An arginine sits at the start of a helix in this substrate-binding periplasmic protein from Kordiimonas, offering a binder a positive charge, a long side chain to lean against and backbone groups for hydrogen bonding. Our 65-residue minibinder starts with a long loop draped past this arginine and across several aromatic side chains.

Target sequence: MSHELGKRTGKGAKRLNYKKLFLASLLAIFTSAPSFATPVRLCNSTEFWPPYSFMKNDVMRGIHTQILDAAFADIGLDYELILLPWKRCQDRVAAGELDGIVGISYTEERGALFRFPSHEGEGDAITPLVPKQALSDVEFVVITHADTPAPVSISVATLPEPVGVLLGYRSAGTIAEAGKQAQIVAKQSSLFQMLERRRIASVVALRGAAIHYVSRSEQPLVIHEPALWSTPHFLAFGRNVELDNTSVNRIWQAIANVRGNKGLMAQLQAKVTTELAPCFNEQTTCD

Starting binder: MKYRVKAFNGNIVIIEPVELGGEKRYKWEIVEVANDVDSITSNEGYLTEDEFEDVQRELDVERIE

Predicted complex (target, then binder):
């Protein structure tokens, strides 16, 4: 006598269980599929420019990604960060191969290639009219030794001379073109050592670098306010990508909401400062 | 005679000896921008001989033809 009863019981129970589980699984799959499944693809330079972007243990860090993480989470969107040399980021996004480029300043030429958070421009000069939607204000500051007489105001014309600047920064050329006595220096550490020894009267440097070296110096160095230059840097989007203006404006508004939250920004900046500190110590290196 | 160097910010700089007002100088020019941290308009400047010697000591300067 065959065990057909075991087959019937086993087969019936398996069929009913499998059909119910299969239907539930199919419904869950269909109901869980988002209408927009592809993350926004953002290109970020691989180069070292703290505190905005820097590589640490093969992971992109910095205030730009902290703001992006918070902004995208706030509006329920996902993004993917693609790391390429700066020129390739520009080329790929302009060609519509990637959606956006992280940390780019506005120029008229770039406005023709990328979408920026701006109002209608006037004449030959178009600037983004919504600077609160920038990821950061990239600031160059003036630093002196406390024993150097403070400049009466912060401008290129009032910089105490000689002015220390870094090779390969456009700021170095601008200061020299203004007729200031400049000292061109190869590395940030050498630049601040010269200031500490008062071999130069002032330094023009990025605020992040200034904070790092001034806080660690045994000399009374002073970071002057306001910044010598402050330039908004944006998340900009390609003109030939699938992201429509409504989506792009939502992202820019989410960035502005993060930037306008002083408590959150203080937390994000403190995290970046902590992560960046070992880059200037012997414990870890940043690329 | 020309030199190529990667500056601290990652920008690629070409350096070339020139004479400026009867004095030897080294013209530097940014030829590749590594990132947008420095959106000021000038892409060039000049080094003294002493400044170029310091650059050669502190950075990896490549002679090119």

All structures here are computed, and the effect of each replacement is inferred from a model's assessment of the interface, with nothing measured. Each variant is built from and compared with the working design, the best one so far.

## Position 37

What happens on changing the binder's valine 37 to methionine?

Prediction: The variant is expected to bind more tightly. Val37, in the long loop, rests against the target's Trp49 and Leu206. Methionine keeps both contacts and also reaches the target's Tyr169, suggesting that a longer, flexible nonpolar side chain fills this aromatic recess better. Met37 joins the working design.

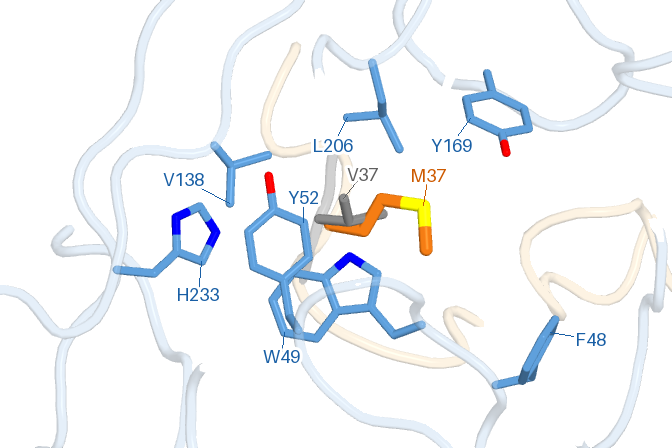
Valine 37 to methionine, with the old side chain in gray, the new one in orange and target residues, including Trp49, Tyr169 and Leu206, in blue. The close-ups each come from a single predicted structure, whose polar contacts are dashed; some don't hold up in repeat predictions, and the text doesn't count them.

## Positions 34 and 59

How does the binder fare with alanine 34 to glycine and leucine 59 to phenylalanine?

Prediction: Modelled affinity decreases sharply. Gly34 keeps the backbone hydrogen bond to the target's Ser45 but loses contact with its Glu47. Phe59 trades the target's Lys187 for Leu167, and the binder's Glu58 loses its backbone hydrogen bond to Lys187. A floppier loop, an ill-fitting ring or both could be responsible. Neither replacement is kept.

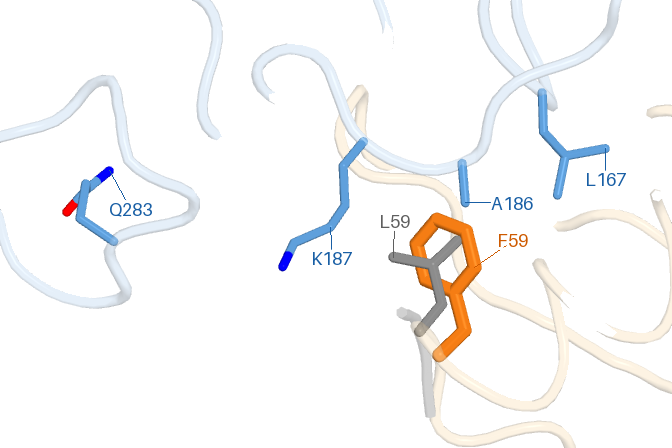
Leucine 59 to phenylalanine, near the target's Leu167, Ala186 and Lys187.

## Position 42

What does serine 42 to proline do in the binder's long loop?

Prediction: Computed affinity is essentially unchanged. Ser42 touches the target's Gly173 and hydrogen-bonds to its Glu177. Proline gives up that bond but lies against the target's Gly173, Thr174 and Glu177, while the binder's Thr41 gains a backbone hydrogen bond to Thr174. The gains may simply offset the loss, and serine stays.

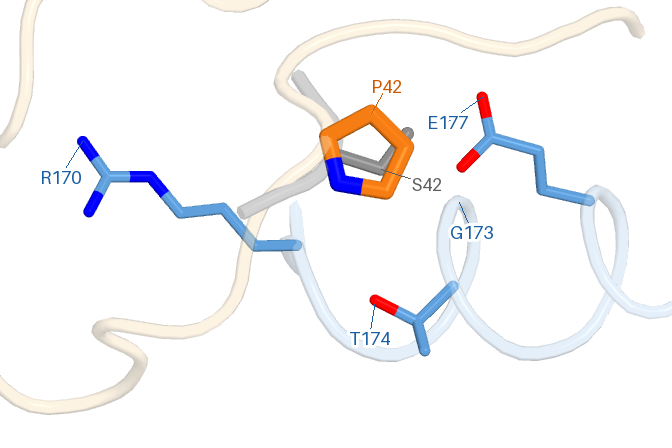
Serine 42 to proline, beside the target's Gly173, Thr174 and Glu177.

## Positions 35 and 43

What if the binder takes asparagine 35 to lysine together with asparagine 43 to glutamine?

Prediction: The pair is expected to reduce affinity. Lys35 still touches the target's Trp49 and adds a hydrogen bond to the backbone of its Gly103. Gln43, however, finds no lasting partner, whereas Asn43 hydrogen-bonds to the target's Arg170, the arginine at the start of the helix. The salt bridge from binder Lys6 to target Glu47 also disappears. The losses appear to outweigh the gains, and both asparagines remain.

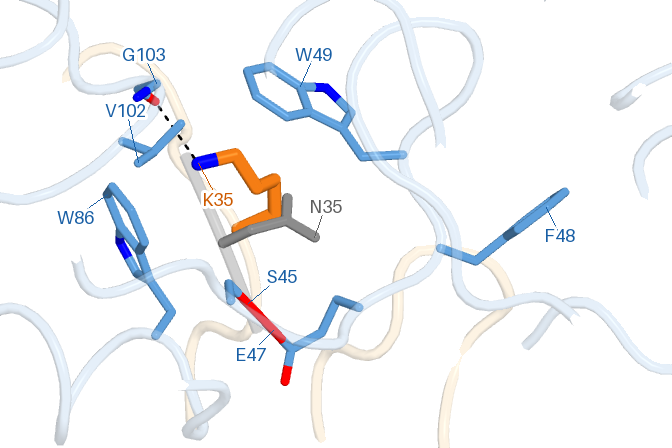
Asparagine 35 to lysine, with the target's Glu47, Trp49 and Gly103.

## Positions 36 and 44

What follows from aspartate 36 to serine and glutamate 44 to tyrosine in the binder?

Prediction: Modelled affinity holds about level. Asp36 forms a salt bridge with the target's Arg110 and hydrogen bonds with its Ser105 and His233. Serine loses these, instead touching the target's Trp49 and bonding to the backbone of its Gly103. Binder residue 44 only grazes the target in either form. New contacts along the loop, including a backbone hydrogen bond from binder Asp38 to Arg110, may compensate. The working design stays as it is.

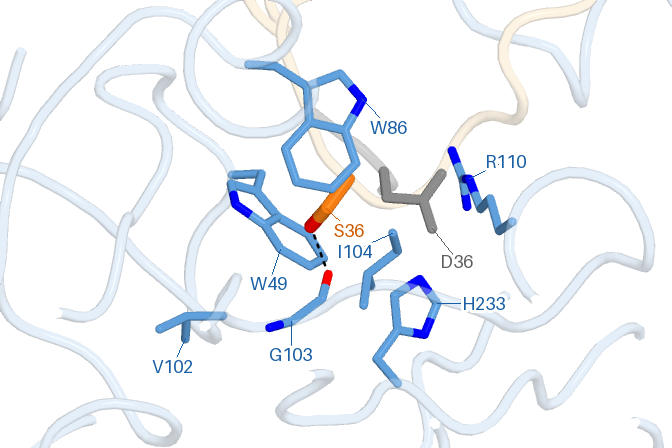
Aspartate 36 to serine, among the target's Trp49, Trp86, Gly103 and Arg110.

## Position 33

How does changing the binder's valine 33 to glutamate play out?

Prediction: The variant is expected to bind about as tightly as before. Valine's contact with the target's Trp86 gives way to a salt bridge with its Arg170. That arginine also gains a hydrogen bond to the backbone of binder Thr41 and loses one to binder Asn43. This looks like an even exchange, and the replacement is not adopted.

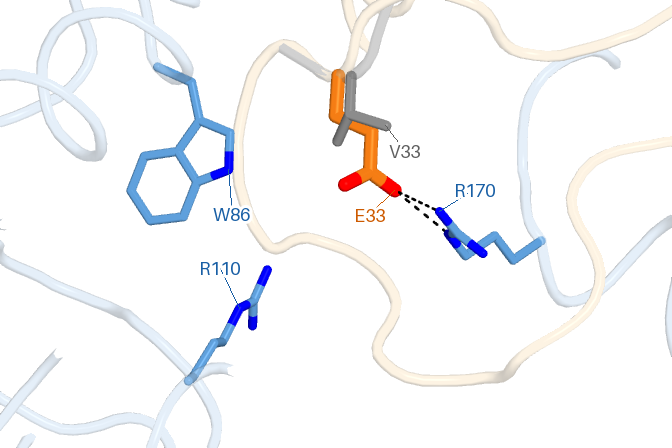
Valine 33 to glutamate, with the target's Trp86, Arg110 and Arg170.

## Positions 42 and 51

What comes of combining serine 42 to glutamate with glutamate 51 to histidine in the binder?

Prediction: Computed affinity decreases steeply. The variant cannot be placed reliably, so only the old contacts offer clues. Ser42 bonds to the target's Glu177, which might repel an incoming glutamate. Glu51, on the binder's helix, hydrogen-bonds to the target's Gln183 and the backbone of its Ile184, an arrangement histidine may not reproduce. Either replacement could be the cause, and both are dropped.

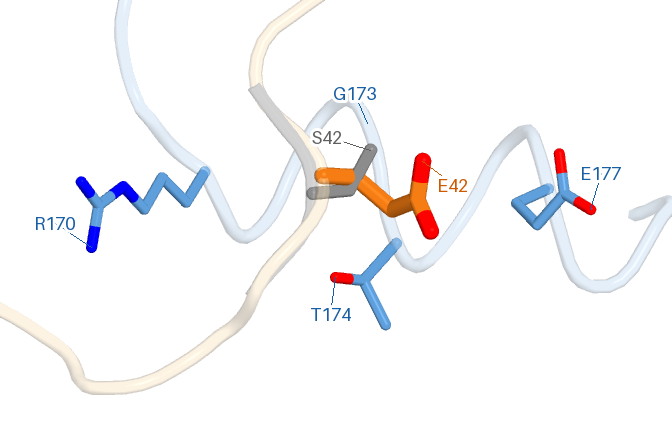
Serine 42 to glutamate, near the target's Gly173, Thr174 and Glu177.

## Position 9

What is the effect of lengthening the binder's asparagine 9 to glutamine?

Prediction: The binder is expected to bind far more weakly. Asn9 hydrogen-bonds to the backbone of the target's Gly168 and nestles against its Tyr169. Glutamine carries the same amide one carbon farther out, perhaps overshooting a backbone partner that has little freedom to adjust. With no dependable model of the new complex, that remains a guess. Asn9 stays.

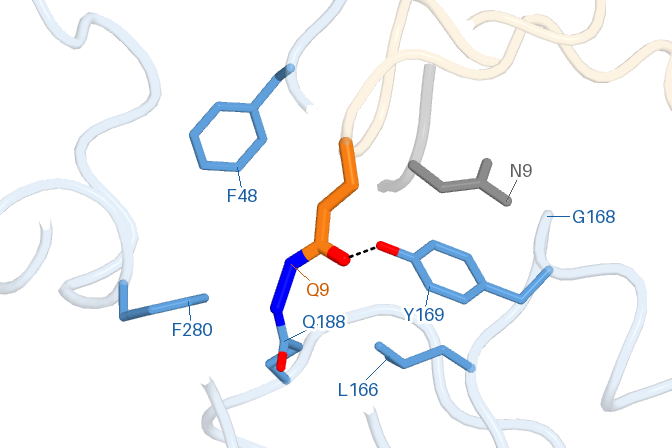
Asparagine 9 to glutamine, beside the target's Gly168 and Tyr169.

## Position 40

What happens when the binder goes from isoleucine 40 to threonine?

Prediction: Modelled affinity increases greatly. Isoleucine lies against the target's Arg170, Thr174 and Trp229. Threonine preserves those contacts and adds hydrogen bonds to Thr174 and to the target backbone at Arg170 and Ser171. Both side chains branch close to the backbone, but threonine's hydroxyl probably satisfies polar groups at the start of the helix that isoleucine can only cover. Thr40 is carried forward.

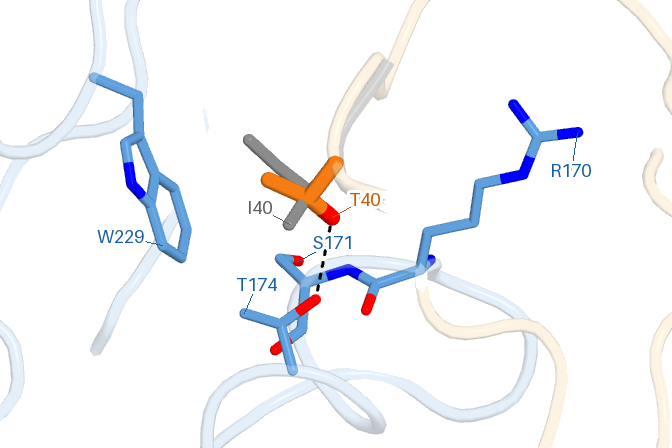
Isoleucine 40 to threonine, with the target's Arg170, Ser171, Thr174 and Trp229.

## Position 42 alongside Thr40

With Thr40 in the binder, what does serine 42 to proline do?

Prediction: This time the replacement is expected to reduce affinity. Proline again touches the target's helix while forfeiting the hydrogen bond to its Glu177. Now binder Thr40 also loses its bond to the backbone of target Arg170, and binder Asp38 no longer presses against target Ser171. The rigid ring may disturb the loop shape that suits threonine, which would explain why it is tolerated alongside isoleucine. Ser42 is retained.

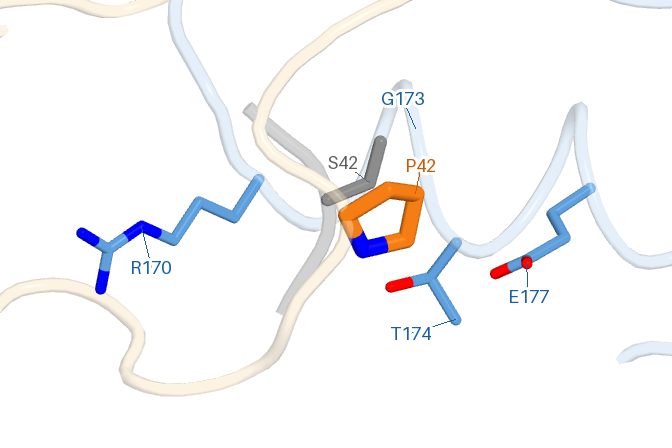
Serine 42 to proline, shown with the target's Arg170, Thr174 and Glu177.

## Positions 8 and 33

How does the binder respond to phenylalanine 8 to aspartate plus valine 33 to glutamate?

Prediction: Together they are expected to enhance affinity. Asp8 stays against the target's Lys187 and exchanges the ring's contacts with target Gln188 and Gln283 for a hydrogen bond to the Gln188 backbone. Glu33 again leaves the target's Trp86 to pair with its Arg170, and the backbone of binder Thr41 bonds to target Arg170 and Thr174.

Glu33 alone makes little difference in the earlier variant, which hints at a role for Asp8, but that comparison lacks Thr40 and cannot settle the credit. Both replacements enter the working design.

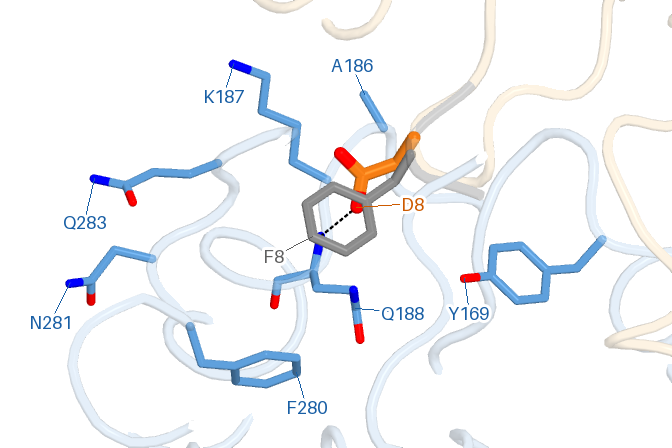
Phenylalanine 8 to aspartate, near the target's Lys187, Gln188 and Gln283.

## Position 10

What results from changing the binder's glycine 10 to arginine?

Prediction: Computed affinity decreases by a wide margin. Gly10 sits in a strand right after the binder's Asn9 and only brushes the target's Glu47. The variant's placement is too uncertain for contacts to explain the loss. Glycine may allow a backbone bend or a close fit that arginine cannot, and it stays.

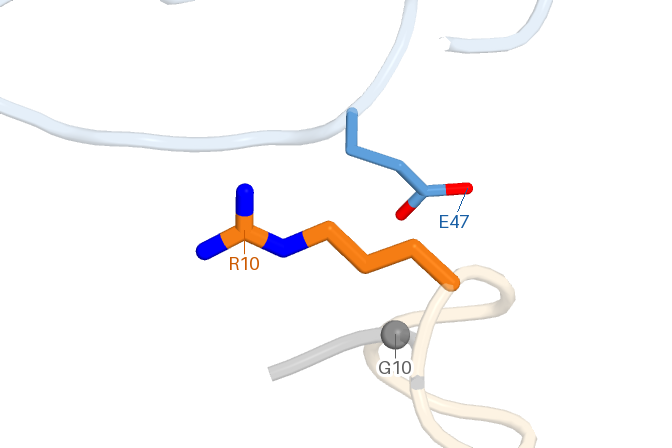
Glycine 10 to arginine, overlaid on the earlier design's pose near the target's Glu47.

## Positions 5 and 10

What about valine 5 to methionine with glycine 10 to asparagine in the binder?

Prediction: This variant is expected to bind much more weakly. The original strand residues scarcely reach the target, Val5 near its Leu167 and Gly10 near its Glu47, and no trustworthy bound arrangement emerges. A structural need for glycine would fit both variants at position 10, although Met5 could also upset the fold. Neither replacement is taken up.

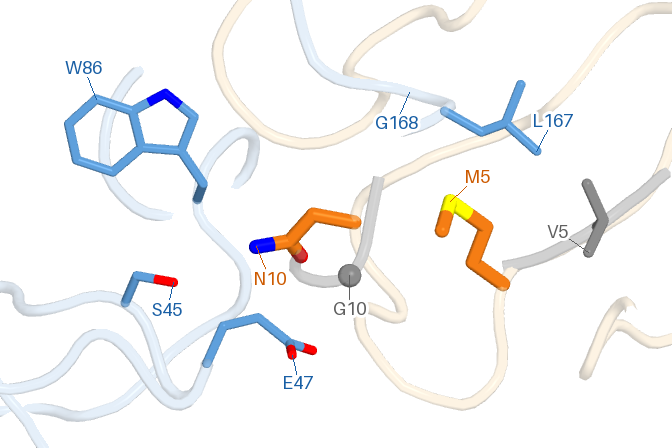
Valine 5 to methionine and glycine 10 to asparagine, overlaid on the earlier design's pose with the target's Glu47 and Leu167.

## Position 36

What does aspartate 36 to asparagine mean for the binder?

Prediction: Modelled affinity decreases. The neutral amide stays against the target's Trp86 and His233 and bonds to the backbone of its Gly103, but loses the salt bridge to target Arg110 and the hydrogen bonds to target Ser105. Losing the charge is unlikely to be the whole story, since serine here, paired with Tyr44, is tolerated in an earlier design. Side-chain size or the surrounding loop may also matter. Asp36 stays.

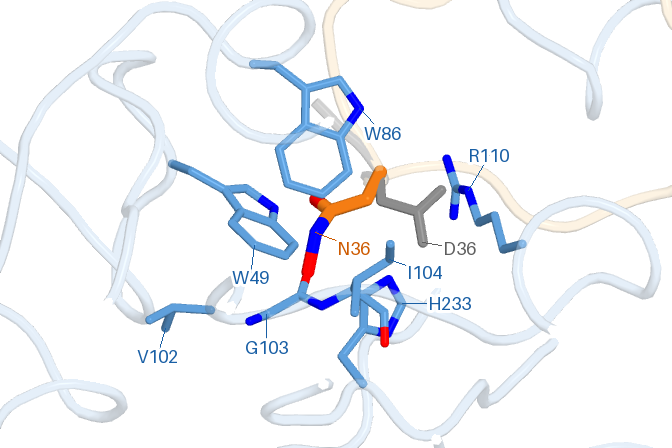
Aspartate 36 to asparagine, among the target's Trp86, Gly103, Arg110 and His233.

## The resulting design

The best design overall carries phenylalanine 8 to aspartate, valine 33 to glutamate, valine 37 to methionine and isoleucine 40 to threonine. It is predicted to bind far more tightly than the starting binder, with a confidently modelled interface.

Final binder: MKYRVKADNGNIVIIEPVELGGEKRYKWEIVEEANDMDSTTSNEGYLTEDEFEDVQRELDVERIE

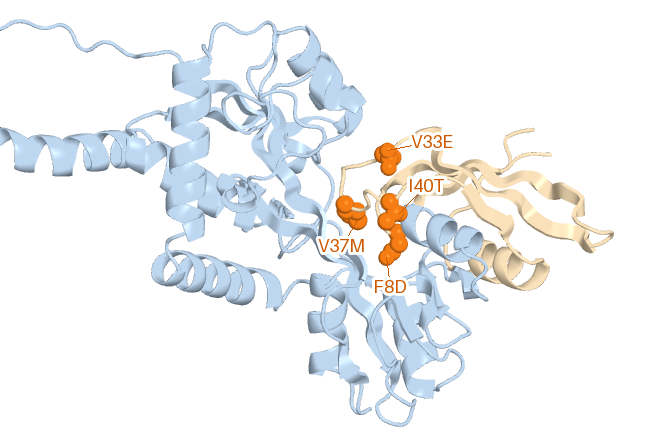
The whole final complex, with the target in pale blue, the binder in pale orange and the side chains that differ from the start as orange spheres.

## What this target wants

The predictions favor a binder loop that serves two kinds of surface. Position 37 suits a long nonpolar side chain against the target's Trp49, Tyr169 and Leu206. Position 40 suits a small hydroxyl-bearing one, which joins binder Asp38 in bonding to the target backbone at Arg170 and Ser171. Acidic residues at binder positions 8 and 33 are favored as a pair, and aspartate is preferred to asparagine at 36, facing the target's Arg110.

Elsewhere, the modelled interface rests on binder Trp28 and Ile30 against the target around Gly168, and on binder Glu51 beside target Gln183 and Ile184. The predictions favor keeping the binder's short Asn9, its Gly10 and the hydroxyl of its Ser42. They argue against a longer amide at 9, added bulk at 10, and proline at 42 once threonine occupies position 40.